The starting design was a 94-residue minibinder that laid its first and fourth helices against a glutaredoxin domain-containing protein from a flowering plant.

Target sequence: MAERVSRLSTEKAVVIFTTSQCPMCHTVSSLFSELGVCAAVHELDKDPRGREMERELARRLGRVPPVPAVFIGGKLVGSTDRVMSLHLAGNLVPMLKGAGAIWL

Starting binder sequence: LSRREQILLLMEKGGEAFLEWLYNHNGGSKKANEAMEAFMELMEAAMNGEDAEVDFERLKKKLKKLDDSFRAEMEEFLRFMEAMLAELKKVDNQ

Computed backbone of the complex, before any changes:
């Protein structure tokens, strides 16, 4: 299962693992959209392997719930709190540029 | 927008998204309304530059009365709010 999470997390410059029932997932997706990022979104509750992937993401994040789980440049950044803190610190946009997620 | 205004906007948008989701999914409008009231009190204190810790504890208490099926979403929201309040406190102490 670690291989599936790793493969999907490198699919695009920004990959977000979510569920369809996750309100904070929408907040995070909206932030990336406002920054001009076309993120790949994987809804765990609609994936036949979703429970296994959720356990792997929880292991990597060191917490439950593991969603949203945000990968930038194939590297796990964290969840909602971490992404928003990075943005407020002025560090999210440079990270996105470094991963090729935004051009300008 | 100033950094303070950006923090408050994120808190407002995140809170509205979570509470709207909560209202639509738990069927308990009274508990959702009580959480909304606690959230509005928190936002008022935060906007006024007041220490919002008491208001945040009240919000946590209201949310913990919800059915355990919402625990994952509640915990994610509370972590987000805690992080934003910590950032707001830094700005207000500058």
């Amino acid at each position: 299962m670690a291989e599936r999470v790793s493969r999907l997390s490198t699919e695009k410059a920004v990959v977000i693992f979510t569920t369809s029932q996750c309100p904070m997932c929408h907040t995070v997706s909206s932030l990336f959209s406002e920054l001009g990022v076309c993120a790949a979104v994987h809804e765990l509750d609609k994936d036949p392997r979703g429970r296994e992937m959720e356990r792997e993401l929880a292991r990597r994040l060191g917490r439950v719930p593991p969603v949203p789980a945000v990968f930038i440049g194939g590297k796990l950044v964290g969840s909602t709190d971490r992404v928003m803190s990075l943005h407020l610190a002025g560090n999210l946009v440079p990270m996105l540029k470094g991963a090729g997620a935004i051009w300008l | 927008l100033s950094r303070r205004e950006q923090i408050l906007l994120l808190m407002e948008k995140g809170g509205e998204a979570f509470l709207e989701w909560l209202y639509n999914h738990n069927g308990g409008s009274k508990k959702a309304n009580e959480a909304m009231e606690a959230f509005m009190e928190l936002m008022e204190a935060a906007m006024n530059g007041e220490d919002a810790e008491v208001d945040f504890e009240r919000l946590k208490k209201k949310l913990k009365k919800l059915d355990d099926s919402f625990r994952a979403e509640m915990e994610e929201f509370l972590r987000f709010m805690e992080a934003m309040l910590a950032e707001l406190k830094k700005v207000d102490n500058q």

All the structures here were models, and every effect on binding was predicted from them rather than measured.

From the binder's first helix, Ile7 and Leu10 met target Leu88, while Phe18 and Trp21 leaned on target Pro23. The fourth helix ran from the target's Pro65 loop across to its Leu88, with binder Phe80 resting on target Met24, Thr80 and Met84. Each variant was compared with its parent, the best design up to that point.

The first variant combined Arg3→Lys, Ala72→Lys and Phe77→Arg. Arg3 had grazed target Leu88, Ala72 had rested on Pro65, and Phe77 had just reached Met24. The set was computed to be strongly unfavorable, and the starting design stayed. The variant could not be placed reliably on the target. Long, charged side chains may have suited the nonpolar Pro65 and Met24 poorly, though no mutation could be singled out.

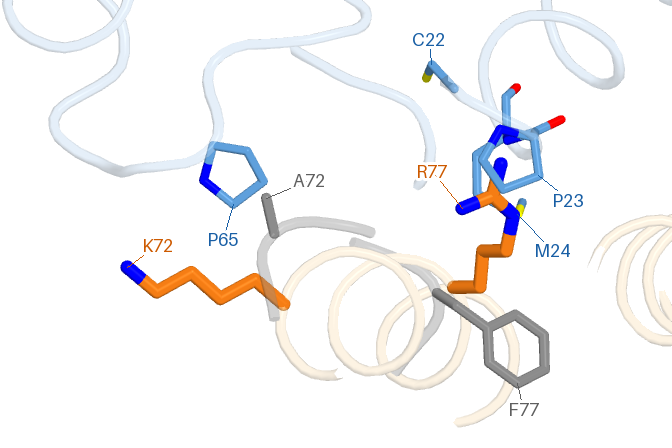
Phe77→Arg and Ala72→Lys, overlaid on the parent's pose near target Met24 and Pro65, with old side chains gray, new ones orange and target residues blue. Dashes in these pictures mark polar contacts in a single prediction; the text follows the consensus of the predictions, so the two can differ.

Trp21→Phe trimmed an aromatic side chain that lay against target Pro23. The prediction was essentially unchanged, so Trp21 remained. Phenylalanine touched both Gln21 and Pro23 of the target, suggesting that either ring could cover the proline.

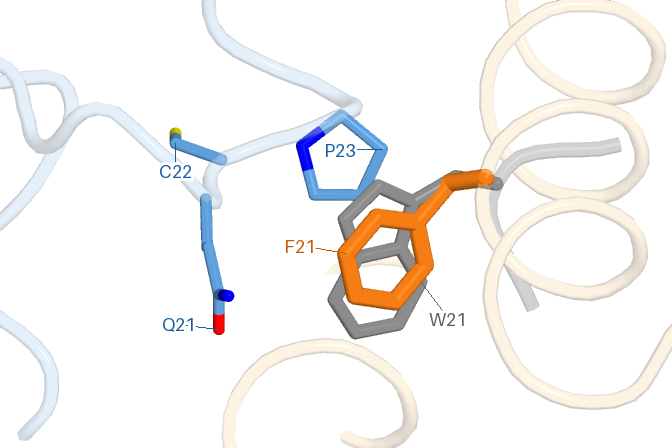
Trp21→Phe beside target Gln21, Cys22 and Pro23.

Next came Ala72→Gly, Arg79→Trp and Phe80→Met. Ala72 had contacted target Pro65, Arg79 had sat against the like-charged Arg63, and Phe80 had covered Met24, Thr80 and Met84. This variant came out behind in the prediction and was dropped. Its pose was too uncertain to show new contacts. Glycine can weaken a helix, and losing the central ring may have loosened the packing, but these effects were not separated.

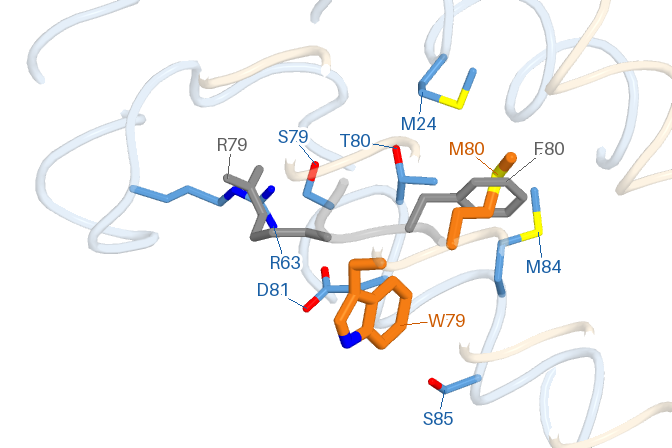
Phe80→Met and Arg79→Trp among target Met24, Arg63, Thr80 and Met84.

Leu9→Arg altered a position with no consistent contact to the target. The calculation had no real preference, and the leucine stayed. Arginine did form a salt bridge with target Glu34, but an exposed ion pair competes with water and may have gained little overall.

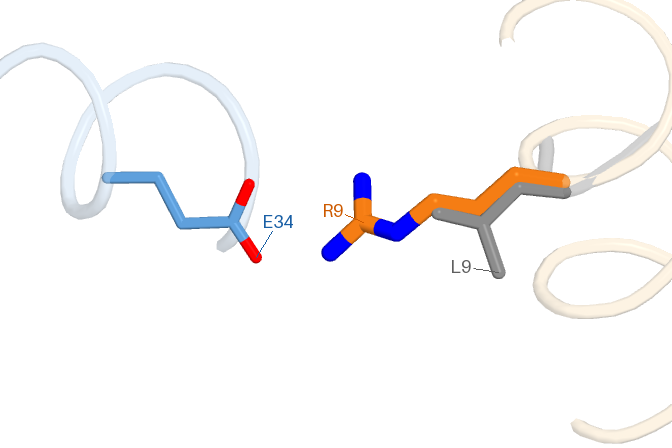
Leu9→Arg near target Glu34.

Met84→Gln replaced the binder methionine that nestled against the target's own Met84 and Leu88. It was heavily disfavored by the calculation and was discarded. No dependable pose emerged. Glutamine is close to methionine in size, so the likely trouble was a polar amide on a greasy patch that offered it no hydrogen-bonding partner.

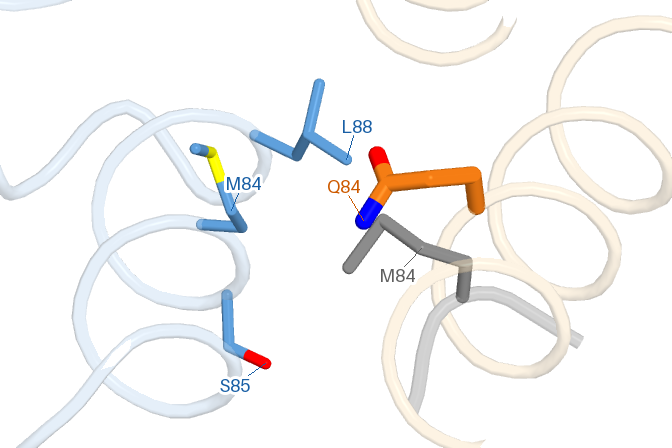
Binder Met84→Gln facing target Met84, Ser85 and Leu88.

Glu76→Asn shortened and neutralized a side chain that had touched target Met24 and Pro68 and hydrogen-bonded to Thr80. It came out far ahead in the prediction and became the parent. Asn76 still touched Met24, but now hydrogen-bonded to target Arg63 and the backbone of Val67. Nearby, binder Trp21 gained a hydrogen bond to target Gln21, and binder Glu73 reached target Cys22. A small amide, able to donate as well as accept hydrogen bonds, probably fitted this enclosed spot without the cost of burying a charge.

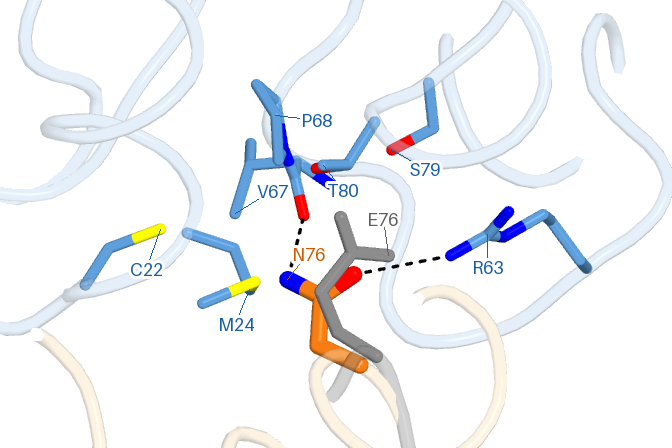
Glu76→Asn among target Met24, Arg63, Val67, Pro68 and Thr80.

On that parent, His25→Arg, Arg79→Asp and Ala83→Arg were made together. His25 had hydrogen-bonded to target Gln21, Arg79 had lain against Arg63, and Ala83 had touched Asp81. The calculation disfavored the trio by a wide margin, and it was set aside. Asp79 formed a salt bridge with target Arg63 and Arg83 formed one with Asp81, while Arg25 only skimmed Gln21. The lost histidine bond, or the cost of stripping water from the new charges, may have outweighed the ion pairs.

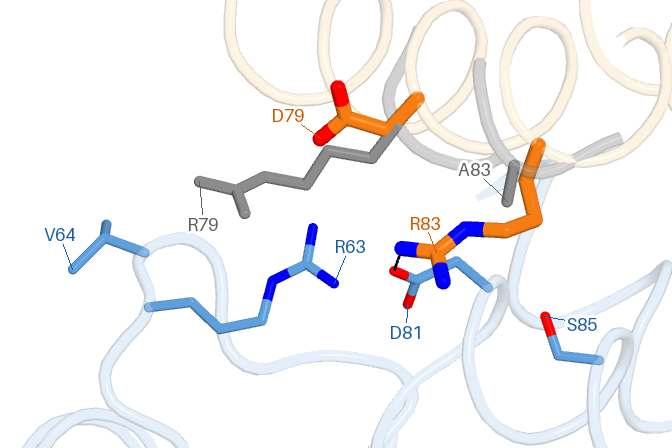
Arg79→Asp and Ala83→Arg opposite target Arg63 and Asp81.

Trp21→Phe was then tried again, now that the tryptophan both covered target Pro23 and hydrogen-bonded to Gln21. It came out level in the prediction, leaving the parent in place. Phenylalanine touched both residues without the hydrogen bond, and binder Glu73 slipped away from target Cys22. The ring seemed to matter more than the bond.

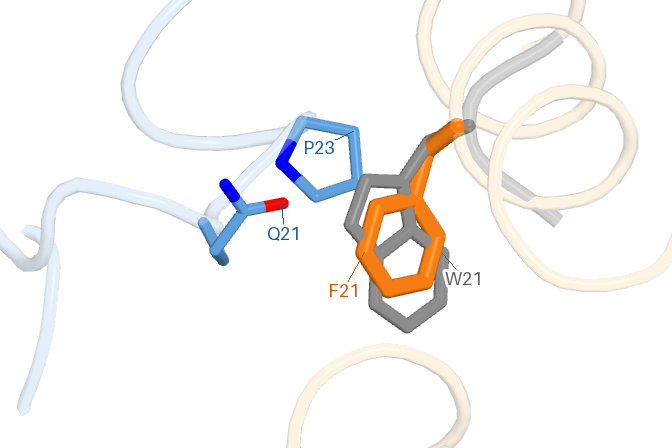
Trp21→Phe against target Gln21 and Pro23.

Another variant joined Ala17→Asp, Glu75→Thr and Arg79→Trp. Ala17 had only brushed target Pro23 and Thr27, Glu75 had done the same to Val64 and Pro65, and Arg79 still faced Arg63. The combination was computed to be favorable, and all three were carried forward. Asp17 settled against target Pro23 and His26, hydrogen-bonding to His26 and to both the side chain and backbone of Thr27. Thr75 rested on Pro65, and Trp79 spread over Arg63, Val64 and Pro65, although binder Trp21 lost its bond to Gln21.

New polar bonds, fuller loop coverage and relief of charge repulsion could all have helped. Trp79 had also appeared in a disfavored variant, so its own share remained uncertain.

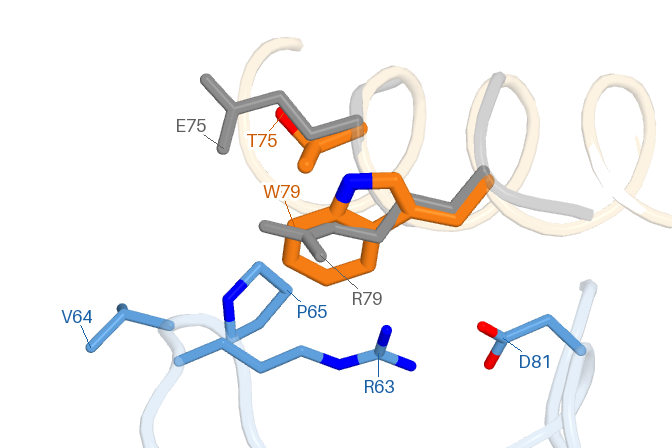
Arg79→Trp and Glu75→Thr along target Arg63, Val64 and Pro65.

Phe18→Met exchanged a ring lying on target Pro23 for a flexible nonpolar chain. The calculation favored it, making this the new parent. Met18 touched the same proline, so the contacts did not explain the gain. Methionine may simply have adapted better to the available space.

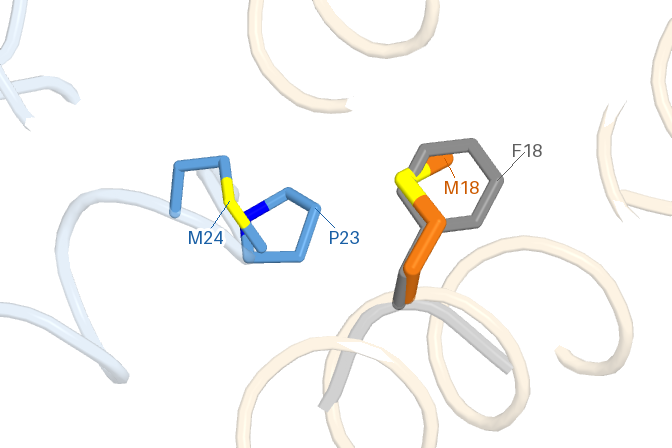
Phe18→Met next to target Pro23 and Met24.

Asp17→Leu, Phe77→Val and Met84→Phe followed as a group. Asp17 had bonded to target His26 and Thr27, Phe77 now rested on Met24, and binder Met84 lay on target Met84 and Leu88. The variant fell far behind in the prediction and was not kept. Leu17 made only glancing contact, while Val77 and Phe84 retained their partners. Binder Leu10 lost hold of target Met84 and Leu88, and binder Arg3 reached target His87 and Gly90. Losing the aspartate's hydrogen bonds was one plausible cause, and crowding by the new ring was another.

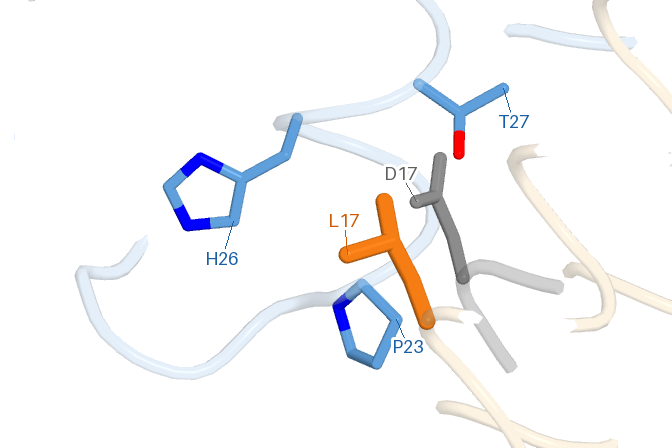
Asp17→Leu beside target Pro23, His26 and Thr27.

The next variant carried Leu10→Trp, Lys13→Thr and Met84→Val. Binder Leu10 and Met84 had shared target Met84 and Leu88, while Lys13 had grazed Thr27 and Ser30. The set was computed to be roughly neutral, and the parent stood. Trp10 stretched across target Thr27, Ser30, Leu31 and Met84, whereas Val84 and Thr13 made only faint contact. The larger residue at position 10 may have compensated for the smaller one at 84.

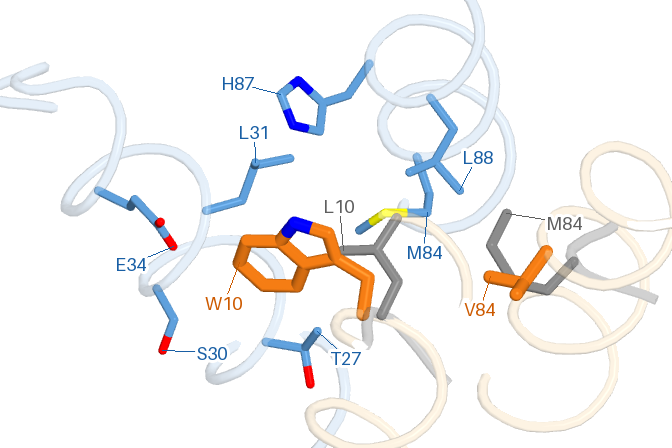
Binder Leu10→Trp and Met84→Val near target Thr27, Ser30, Leu31, Met84 and Leu88.

Arg3→Trp changed a residue at the very fringe of target Leu88. It was computed to be unfavorable, so arginine was retained. Tryptophan reached Leu88 no better, and the contacts offered no clear reason for the decline.

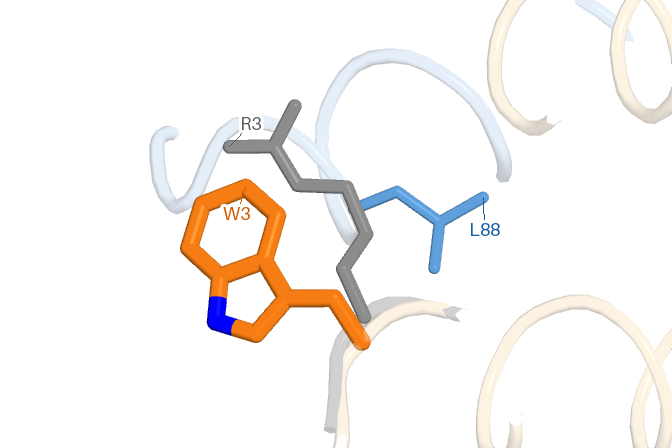
Arg3→Trp near target Leu88.

Lys13→Arg was combined with Glu20→Ala and Met36→Ile. Lys13 had lightly touched target Thr27 and Ser30, and the other two had no lasting target contact. The calculation rated this about even with the parent, which stayed. Arg13 formed a salt bridge with target Glu34, while Ala20 and Ile36 remained out of contact.

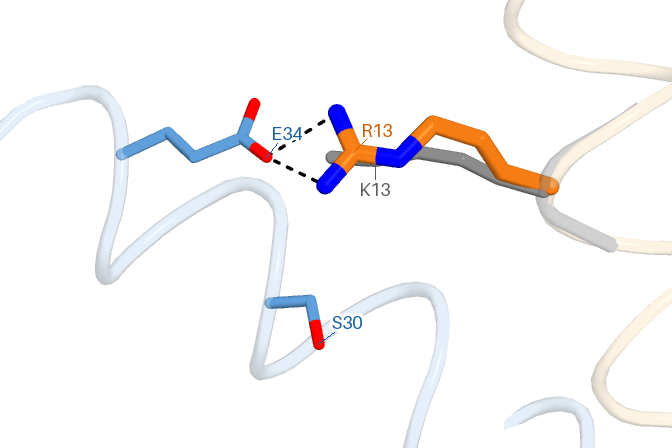
Lys13→Arg, from the combined variant, near target Ser30 and Glu34.

Lys13→Arg was also made alone, from the same loose contact with target Thr27 and Ser30. It came out neither ahead nor behind in the prediction and was not adopted. The bridge to Glu34 formed again. As with Arg9, pairing with this glutamate apparently added little.

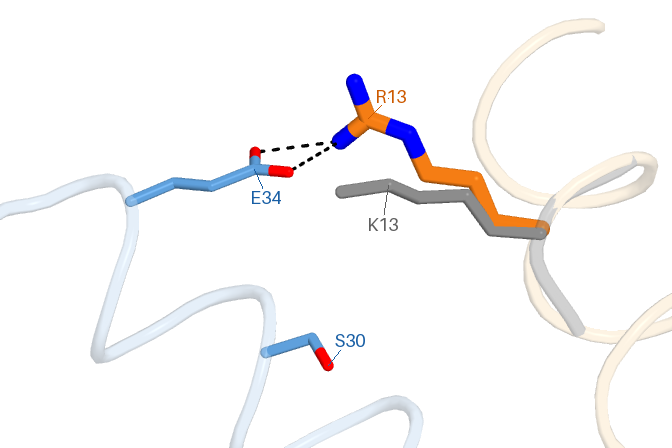
Lys13→Arg alone, near target Ser30 and Glu34.

Glu73→Ala cut back a side chain that lay along target Cys22 and Pro23. The calculation disfavored it, and the glutamate was kept. Alanine touched only Pro23. Elsewhere, binder Asp17 lost contact with Pro23, Trp79 with Asp81, and Trp21 lost a bond it had formed to the backbone of target Gln21. The longer side chain probably helped seat the binder as a whole.

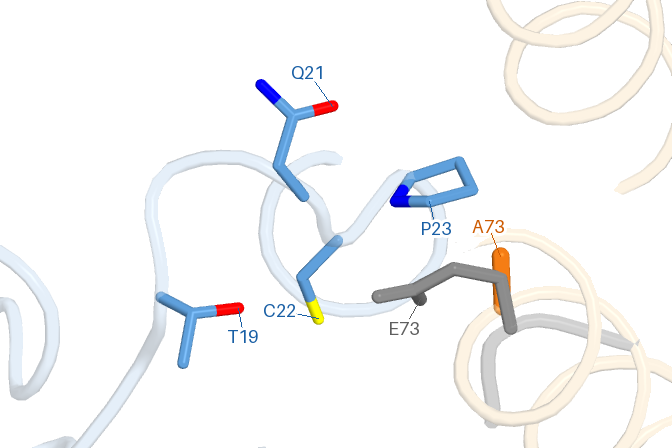
Glu73→Ala beside target Gln21, Cys22 and Pro23.

The best design overall was therefore the parent established by Phe18→Met, which also carried Glu76→Asn, Ala17→Asp, Glu75→Thr and Arg79→Trp. It came out far ahead of the start in the prediction, with a confidently modelled interface.

Final binder sequence: LSRREQILLLMEKGGEDMLEWLYNHNGGSKKANEAMEAFMELMEAAMNGEDAEVDFERLKKKLKKLDDSFRAEMTNFLWFMEAMLAELKKVDNQ

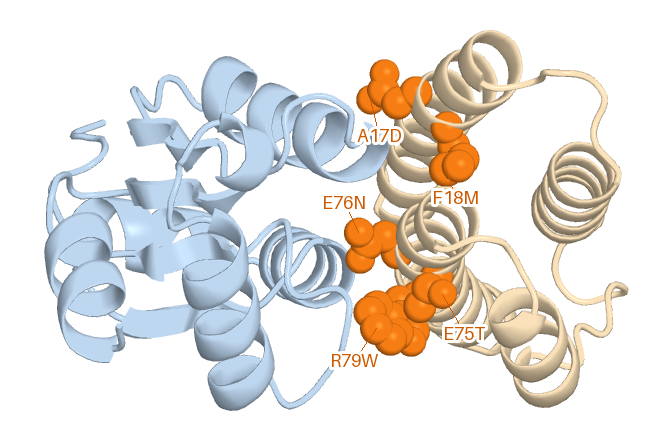
The whole final complex, with the target pale blue, the binder pale orange and side chains that differ from the start as orange spheres.

Taken together, the predictions favored nonpolar cover for target Met24, Met84 and Leu88, supplied by binder Ile7, Leu10, Phe77, Phe80 and Met84. Around target Cys22 and Pro23, they favored methionine over phenylalanine at binder position 18, either tryptophan or phenylalanine at 21, and glutamate over alanine at 73. The clearest single gain was a small neutral amide at 76, which in the final model bonded to the backbone of target Val67. Aspartate at 17 facing target His26 and Thr27, with threonine at 75 and tryptophan at 79 on the loop from Arg63 to Pro65, was favored as a group.

The predictions argued against glutamine at binder position 84, tryptophan at 3 and, less directly, new positive charges at 72 and 77. Added salt bridges to target Glu34 made no real difference, and those to Arg63 and Asp81 came in a strongly disfavored variant. In these models, the target preferred close nonpolar packing and well-placed hydrogen bonds to extra ion pairs.